# Side-chain replacements in a minibinder against GABARAP

The target is gamma-aminobutyric acid receptor-associated protein (GABARAP).

Target sequence: MKWAYKDENPFERRLAEGKKIRNKYPDRIPVIVEKHPTSRLKDLDKKKYLVPSDLTVGQFYFLIRKRIQLRPEESLFFFVNNVIPQTMTTMGQLYRDHFEEDLFLYIAYNDESVYGS

Starting binder sequence: QEEELSETEKEREEFIQRMAEEYKEFMEQYYKQNAERLGLSEEERKRIVELEYEYFLRFLRNPKNFKIIWAADGDDDDDDDDDDFDFFGNNQ

Structure prediction before any mutation:
């Protein structure tokens, strides 16, 4: 996955932002959400999200689906380090296991199993 | 003067119920669409959906979480202070 956020922002800038956000909002999880380049889903208008640590992946999934206005029957998949996380995992747990050196959690989304939105 | 108390009590519960019902419906469709990939039986899907529903109710009943989701659903998710972070209200 090639991340636009990383291409547009050098590591030291991303790290400084991550530190600022973690200090300002210690009970939130900073997340970068980007569409997989091959997906036909809508792009999100924002890629940076700051979410409660006890929000589950499924709940975040639901909120993202509402934002890109997918119908309930349309497929959406999240990928963290190329693995689909379980929906009952909290963002805090996901962050603990997968945060990157810039202090962000990176999530890609795709319509992998069904292409047709 | 008493409108604010009535509004928060009833409006909050209605929002929680509506969001939880919407979430349940979305997760029913998610597991229906992903049953083959996940290798889940119909009984397993129904059980997981009930857990997902229960977790979201518990999440929303936490006032800190409720405030964030209320702001996100209310189409005012551009109220952060210095950047294009989304889904956040400041509670400090």
């Amino acid at each position: 996955m090639k991340w636009a956020y990383k291409d547009e922002n050098p590591f030291e800038r991303r790290l400084a932002e991550g530190k600022k956000i973690r200090n300002k909002y210690p009970d939130r999880i900073p997340v970068i959400v980007e569409k997989h380049p091959t997906s036909r889903l809508k792009d999100l208008d924002k890629k940076k999200y700051l979410v409660p640590s006890d929000l589950t992946v499924g709940q975040f999934y639901f909120l993202i689906r509402k934002r890109i206005q997918l119908r309930p029957e349309e497929s959406l998949f999240f990928f963290v380090n190329n693995v689909i996380p379980q929906t009952m995992t909290t963002m805090g747990q996901l962050y603990r296991d997968h945060f990157e050196e810039d202090l962000f959690l990176y999530i890609a989304y795709n319509d992998e199993s069904v292409y047709g939105s | 003067q008493e409108e604010e108390l009535s509004e928060t009590e009833k409006e909050r519960e209605e929002f929680i119920q509506r969001m939880a019902e919407e979430y349940k419906e979305f997760m029913e469709q998610y597991y229906k669409q992903n049953a083959e990939r996940l290798g889940l039986s119909e009984e397993e899907r129904k059980r997981i959906v009930e857990l997902e529903y229960e977790y979201f109710l518990r999440f929303l009943r936490n006032p800190k979480n409720f405030k964030i989701i209320w702001a996100a659903d209310g189409d005012d998710d551009d109220d952060d202070d210095d950047d294009d972070f989304d889904f956040f209200g400041n509670n400090q």

All structures and binding outcomes are computed predictions, with no experimental backing.

(1) Carrying N65R, D86A, F87L and N90P, the candidate is probably a much weaker binder than the reference, initially the starting design. It cannot be placed reliably, so the cause is unclear. In the reference, binder N65 hydrogen-bonds to target D54, loop residue D86 forms a salt bridge with target R67, and its neighbour F87 lies against target Y49, F60 and L63.

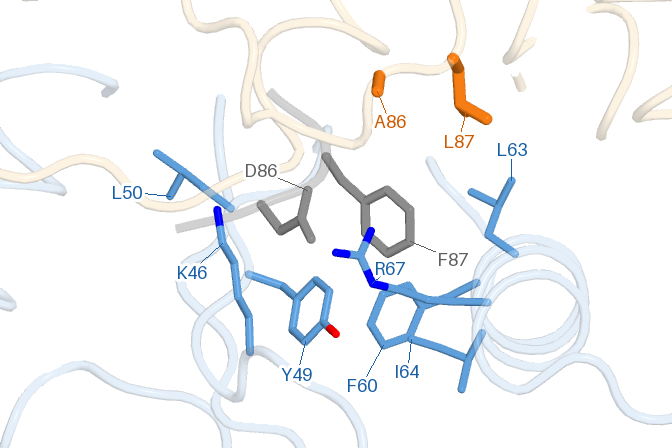
F87L and D86A overlaid on the reference pose, with old side chains gray, new ones orange and target residues, including Y49, F60 and R67, blue. Dashes in these pictures mark polar contacts in a single prediction; only those that persist from model to model count as bonds in the text.

(2) For the Y23D, Y55Q, F59M and F88W candidate, predicted affinity declines sharply. The binder shifts, its position 23 loses target G58 and Q59, and its position 55 trades packing against target M88 for hydrogen bonds. Removing aromatic rings from the helices plausibly sacrifices buried surface.

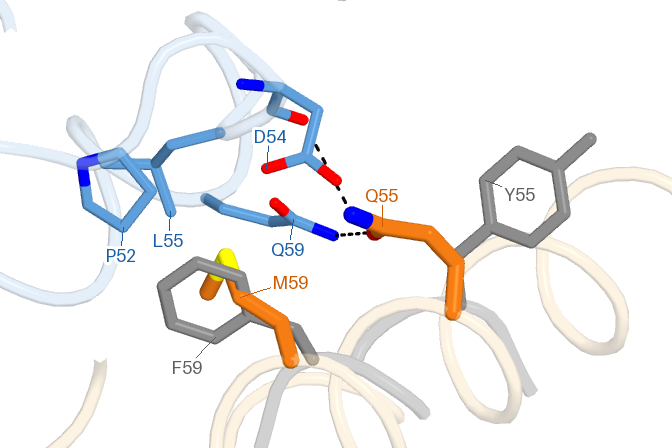
F59M and Y55Q with target P52, D54, L55 and Q59.

(3) The binder is changed by Y31L, E52Q and F59L, and binding is predicted to suffer. In a different pose, binder positions 31 and 52 both lose their hydrogen bonds to target T87, although Q52 finds other partners. The smaller L59 keeps only target P52.

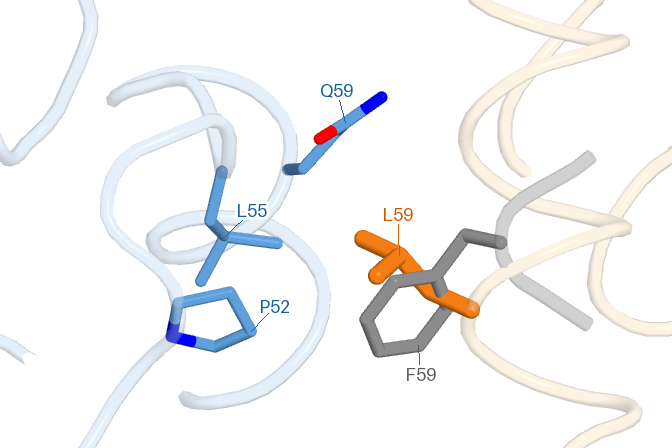
F59L with target P52, L55 and Q59.

(4) With Y55F, F59K, D83E and F88M, the candidate probably binds far more weakly than the reference. No dependable pose emerges. One possible cause is the charged lysine in helix 2, where binder F59 had covered the nonpolar target residues P52 and L55.

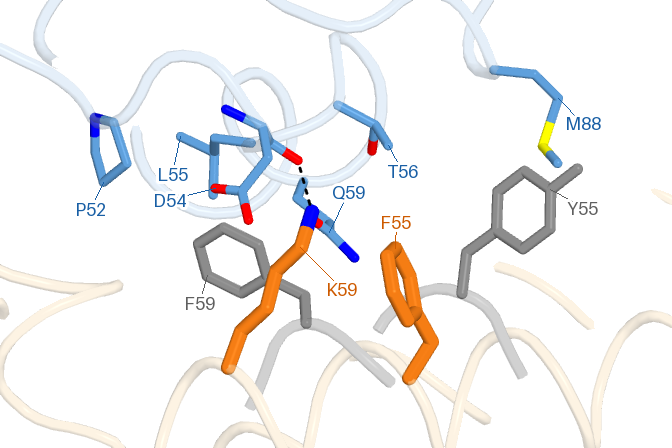
F59K and Y55F with target P52, L55 and M88.

(5) For D73I, D86A and F87L, predicted affinity improves, and this candidate becomes the reference. In helix 3, binder I73 packs against target K66 in place of a salt bridge. Binder A86 loses target R67 but keeps a backbone hydrogen bond to target K48, while binder L87 has no stable partner and F88 gains target L63. These contacts do not readily explain the gain, but D86A and F87L, shared with candidate 1, are evidently tolerable here.

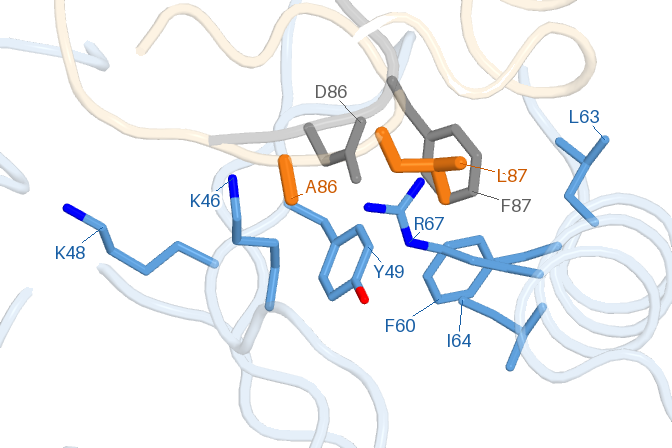
D86A and F87L with target K48, Y49, F60 and R67.

(6) The replacements F56L, D84G and F85L bring a large predicted impairment. Binder F85 had occupied a pocket lined by target E17, I21, P30, K48, Y49, L50 and F104, whereas leucine makes no lasting contact. Binder L56 also loses target F62, and the pose shifts. Leucine may be too small to stand in for these rings.

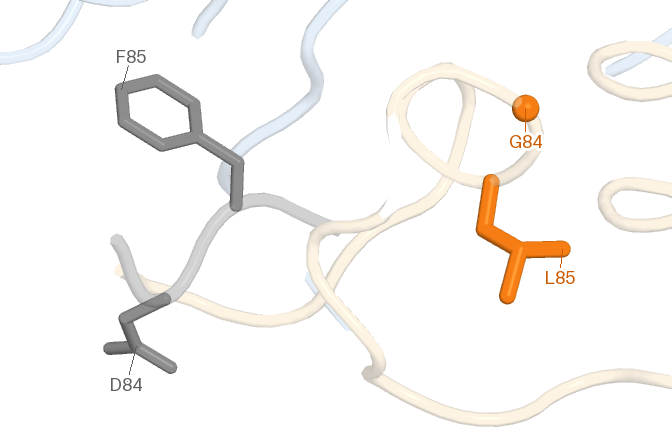
F85L and D84G, with no target residue close enough to draw.

(7) Carrying E52L, I73V, D82Y and N90A, the binder is probably much weaker than the reference. Leucine at binder position 52 cannot hydrogen-bond to target T87 and also leaves target M88. Binder M27 and Y55 lose their hold on the same patch, suggesting that the helices loosen there.

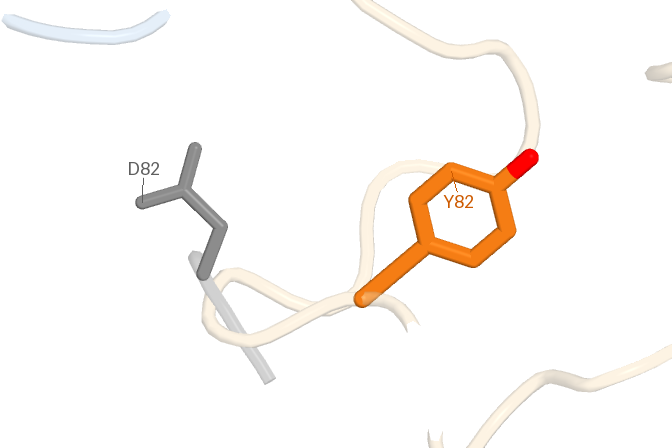
D82Y, with no target residue within drawing range.

(8) For F88A alone, computed affinity improves, and the replacement is carried forward. The loop phenylalanine had contacted target V51, F60 and L63, while alanine rests on target L50. Binder L87 now reaches target F60, and the backbones of both binder residues hydrogen-bond to target R28. Removing the ring apparently lets the loop settle more favourably.

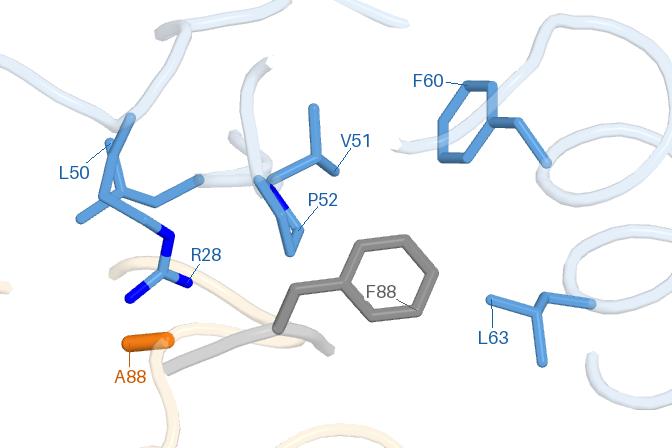
F88A with target R28, L50, V51, F60 and L63.

(9) The binder receives N34Y, F59Y and D84G, and the expected result is impaired binding. Binder G84 gives up the salt bridge to target K48. Binder Y59 hydrogen-bonds to target D54 but leaves target P52, and binder N65 loses both. New packing of binder Y34 against target I84 seems not to compensate.

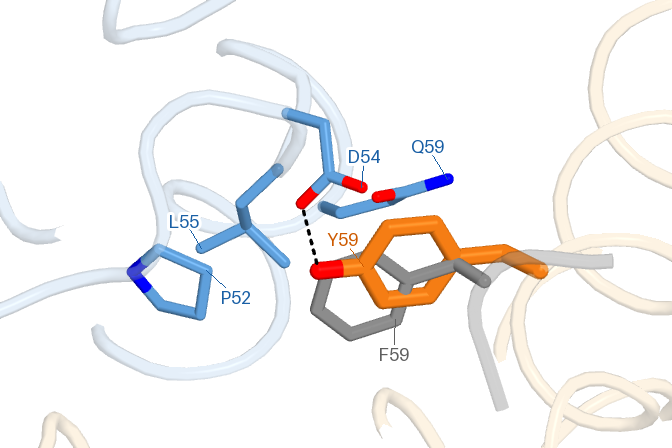
F59Y with target P52, D54, L55 and Q59.

(10) With Y31L, A86V and A88S, the candidate probably binds far less well than the reference. Binder L31 again lacks the hydrogen bond to target T87. In the binder loop, V86 loses the backbone bond to target L50, and S88 releases target R28 and L50. Either region could be responsible.

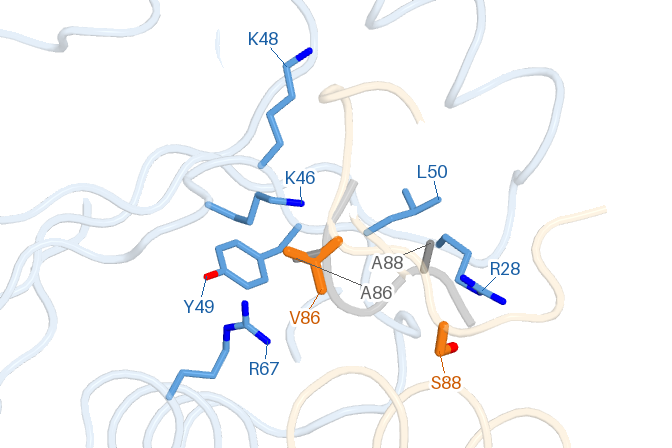
A86V and A88S with target R28, K48, Y49 and L50.

(11) For the G89L candidate, predicted affinity holds roughly steady, and the reference is retained. Glycine and leucine alike only graze target R28, so the added bulk seems to bury little. Binder A88 loses its backbone bond to that arginine without evident cost.

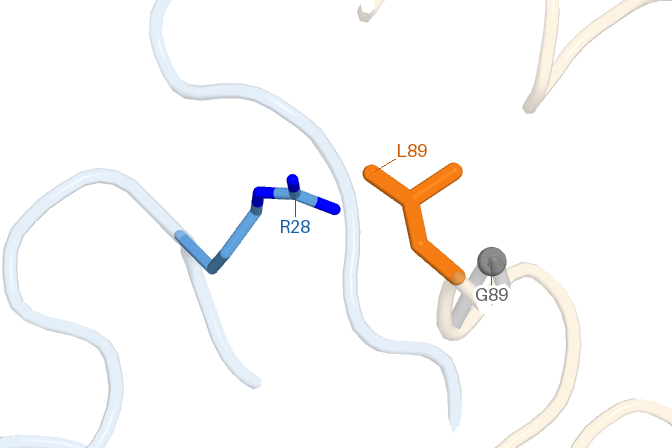
G89L with target R28.

(12) The binder is changed by Y55W, D77E, A86I and L87T, with severe impairment predicted. The complex is too uncertain to interpret. Isoleucine and threonine branch close to the backbone and might disturb the loop's pairing with target K48 and L50, but neither is tested alone.

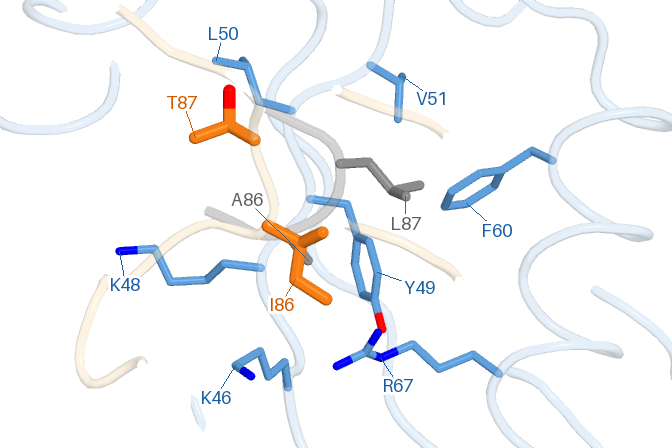
A86I and L87T with target K48, Y49, L50 and F60.

(13) Carrying E22I, I69L, F85A and N91H, the binder is probably far weaker than the reference. Binder A85 vacates the pocket around target I21, L50 and F104, and binder I22 cannot keep the salt bridge to target K66. Together with candidate 6, this suggests that the F85 ring is an anchor, though neither case isolates it.

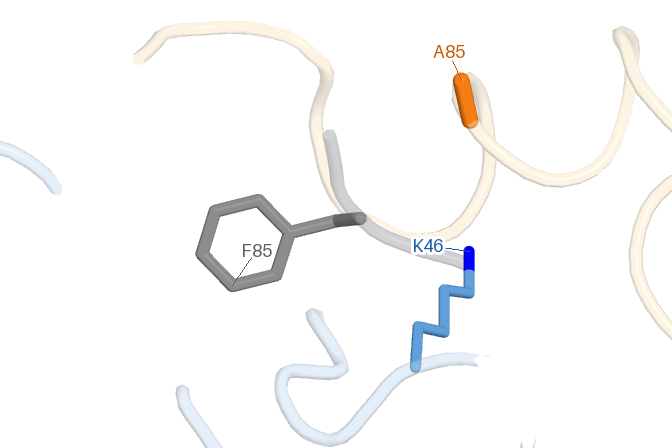
F85A with target K46.

(14) For R37Q, A86M, L87F and G89E, modelled affinity declines steeply. Binder M86 adds contact with target R67, F87 with target V51 and L63, and E89 forms a salt bridge with target R28. However, hydrogen bonds from binder N65 to target D54 and binder A88 to target R28 disappear. The contacts do not explain so large a decline.

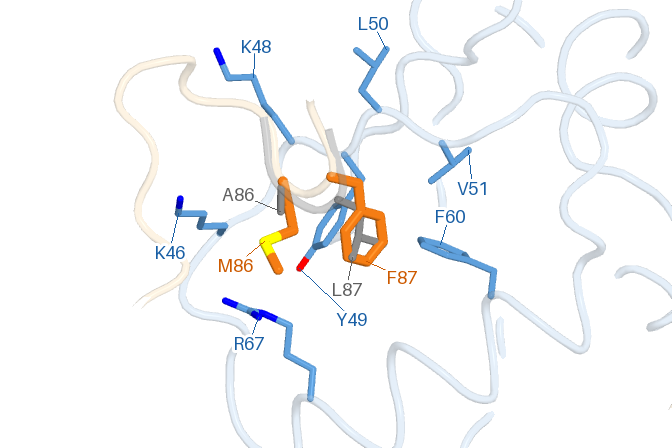
L87F and A86M with target Y49, V51, F60 and R67.

(15) The replacements M19L, I68Q, D77Y and L87W are predicted to impair binding. Binder W87 spreads further across the hydrophobic patch around target F60, but binder Y77 loses the salt bridge to target R67. Binder Q68 hydrogen-bonds to the target L50 backbone while placing a polar group beside target P52. As in candidate 14, broader contact at binder position 87 is no guarantee of improvement.

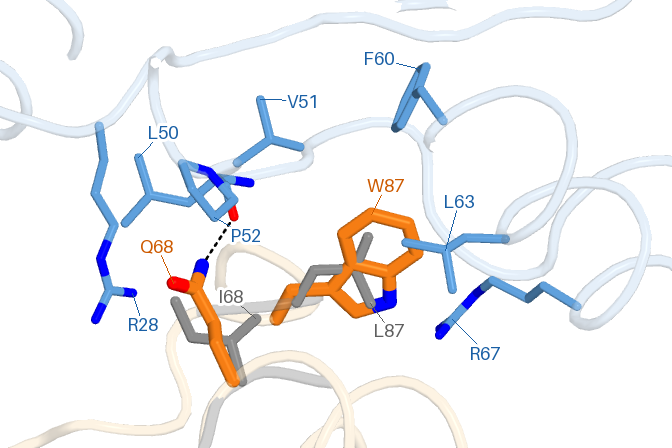
L87W and I68Q with target R28, L50, P52 and F60.

(16) With K10E, I48L, D84K and N91D, the candidate is probably a stronger binder and becomes the reference. In helix 2, binder L48 and L51 both gain contact with target M88. Binder K84 forfeits the salt bridge to target K48, D91 only brushes target Y25, and position 10 stays off the interface. Better burial of the methionine is a plausible cause, although the binder loop also gains contacts with target K46 and V51.

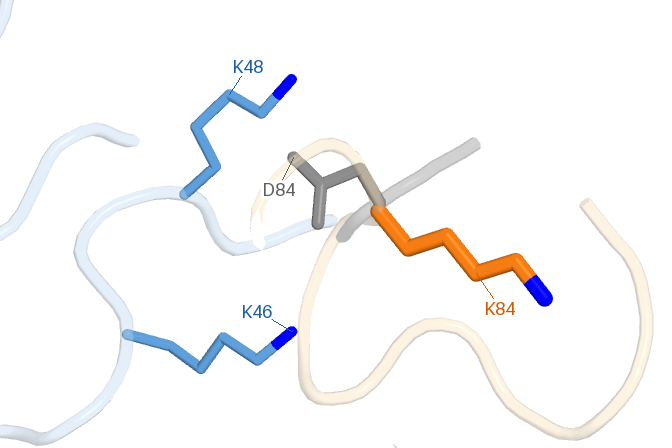
D84K with target K46 and K48.

(17) For the N90P candidate, predicted affinity is about unchanged, and the reference stands. Neither residue engages the target steadily, so this part of the binder's tail appears to tolerate proline's restricted backbone.

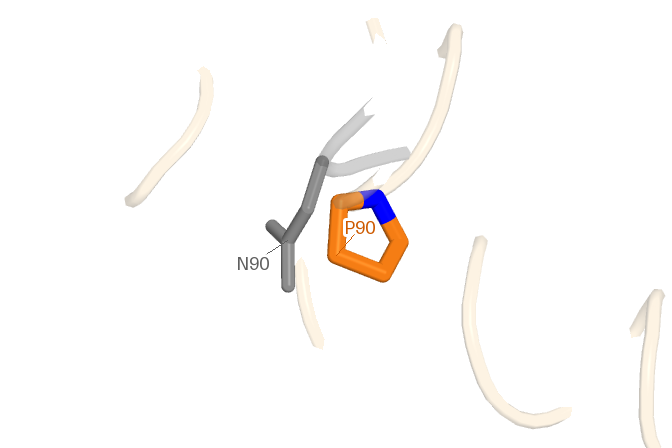
N90P, with no target residue near enough to show.

The best design is candidate 16, which combines K10E, I48L, D73I, D84K, D86A, F87L, F88A and N91D. It is predicted to bind far better than the starting design, and its interface is modelled with confidence.

Final binder sequence: QEEELSETEEEREEFIQRMAEEYKEFMEQYYKQNAERLGLSEEERKRLVELEYEYFLRFLRNPKNFKIIWAAIGDDDDDDDDDKFALAGNDQ

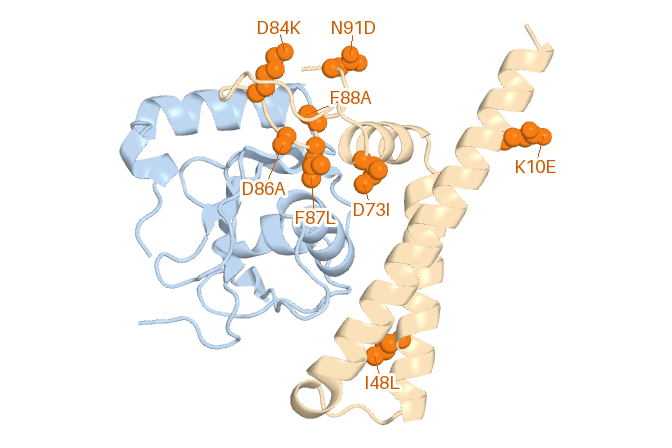
The final complex, with the target pale blue, the binder pale orange and side chains that differ from the start as orange spheres.

Against this target, the predictions favour a binder loop with phenylalanine at 85, filling the pocket around target I21, L50 and F104. Alanine at 86 accommodates backbone pairing with target K48 and L50, leucine at 87 covers target Y49, V51 and F60, and alanine at 88 appears to give that leucine room. F88A is the only gain traced to a single replacement, so the other preferences are inferred from combined changes.

On the binder helices, the predictions favour aromatic residues at 23, 26 and 56 around target F62, and phenylalanine at 59 over target P52 and L55. They also favour leucines at 48 and 51 and tyrosine at 55 against target M88. The polar pairs to preserve are binder Y31 and E52 with target T87, binder N65 with target D54, and binder E22 with target K66. The starting salt bridges from binder positions 73, 84 and 86 appear dispensable.

The predictions argue against shrinking binder F85, replacing F59, removing the hydrogen bonds to target T87, or crowding binder positions 86 to 88 with larger side chains, even when these add contacts.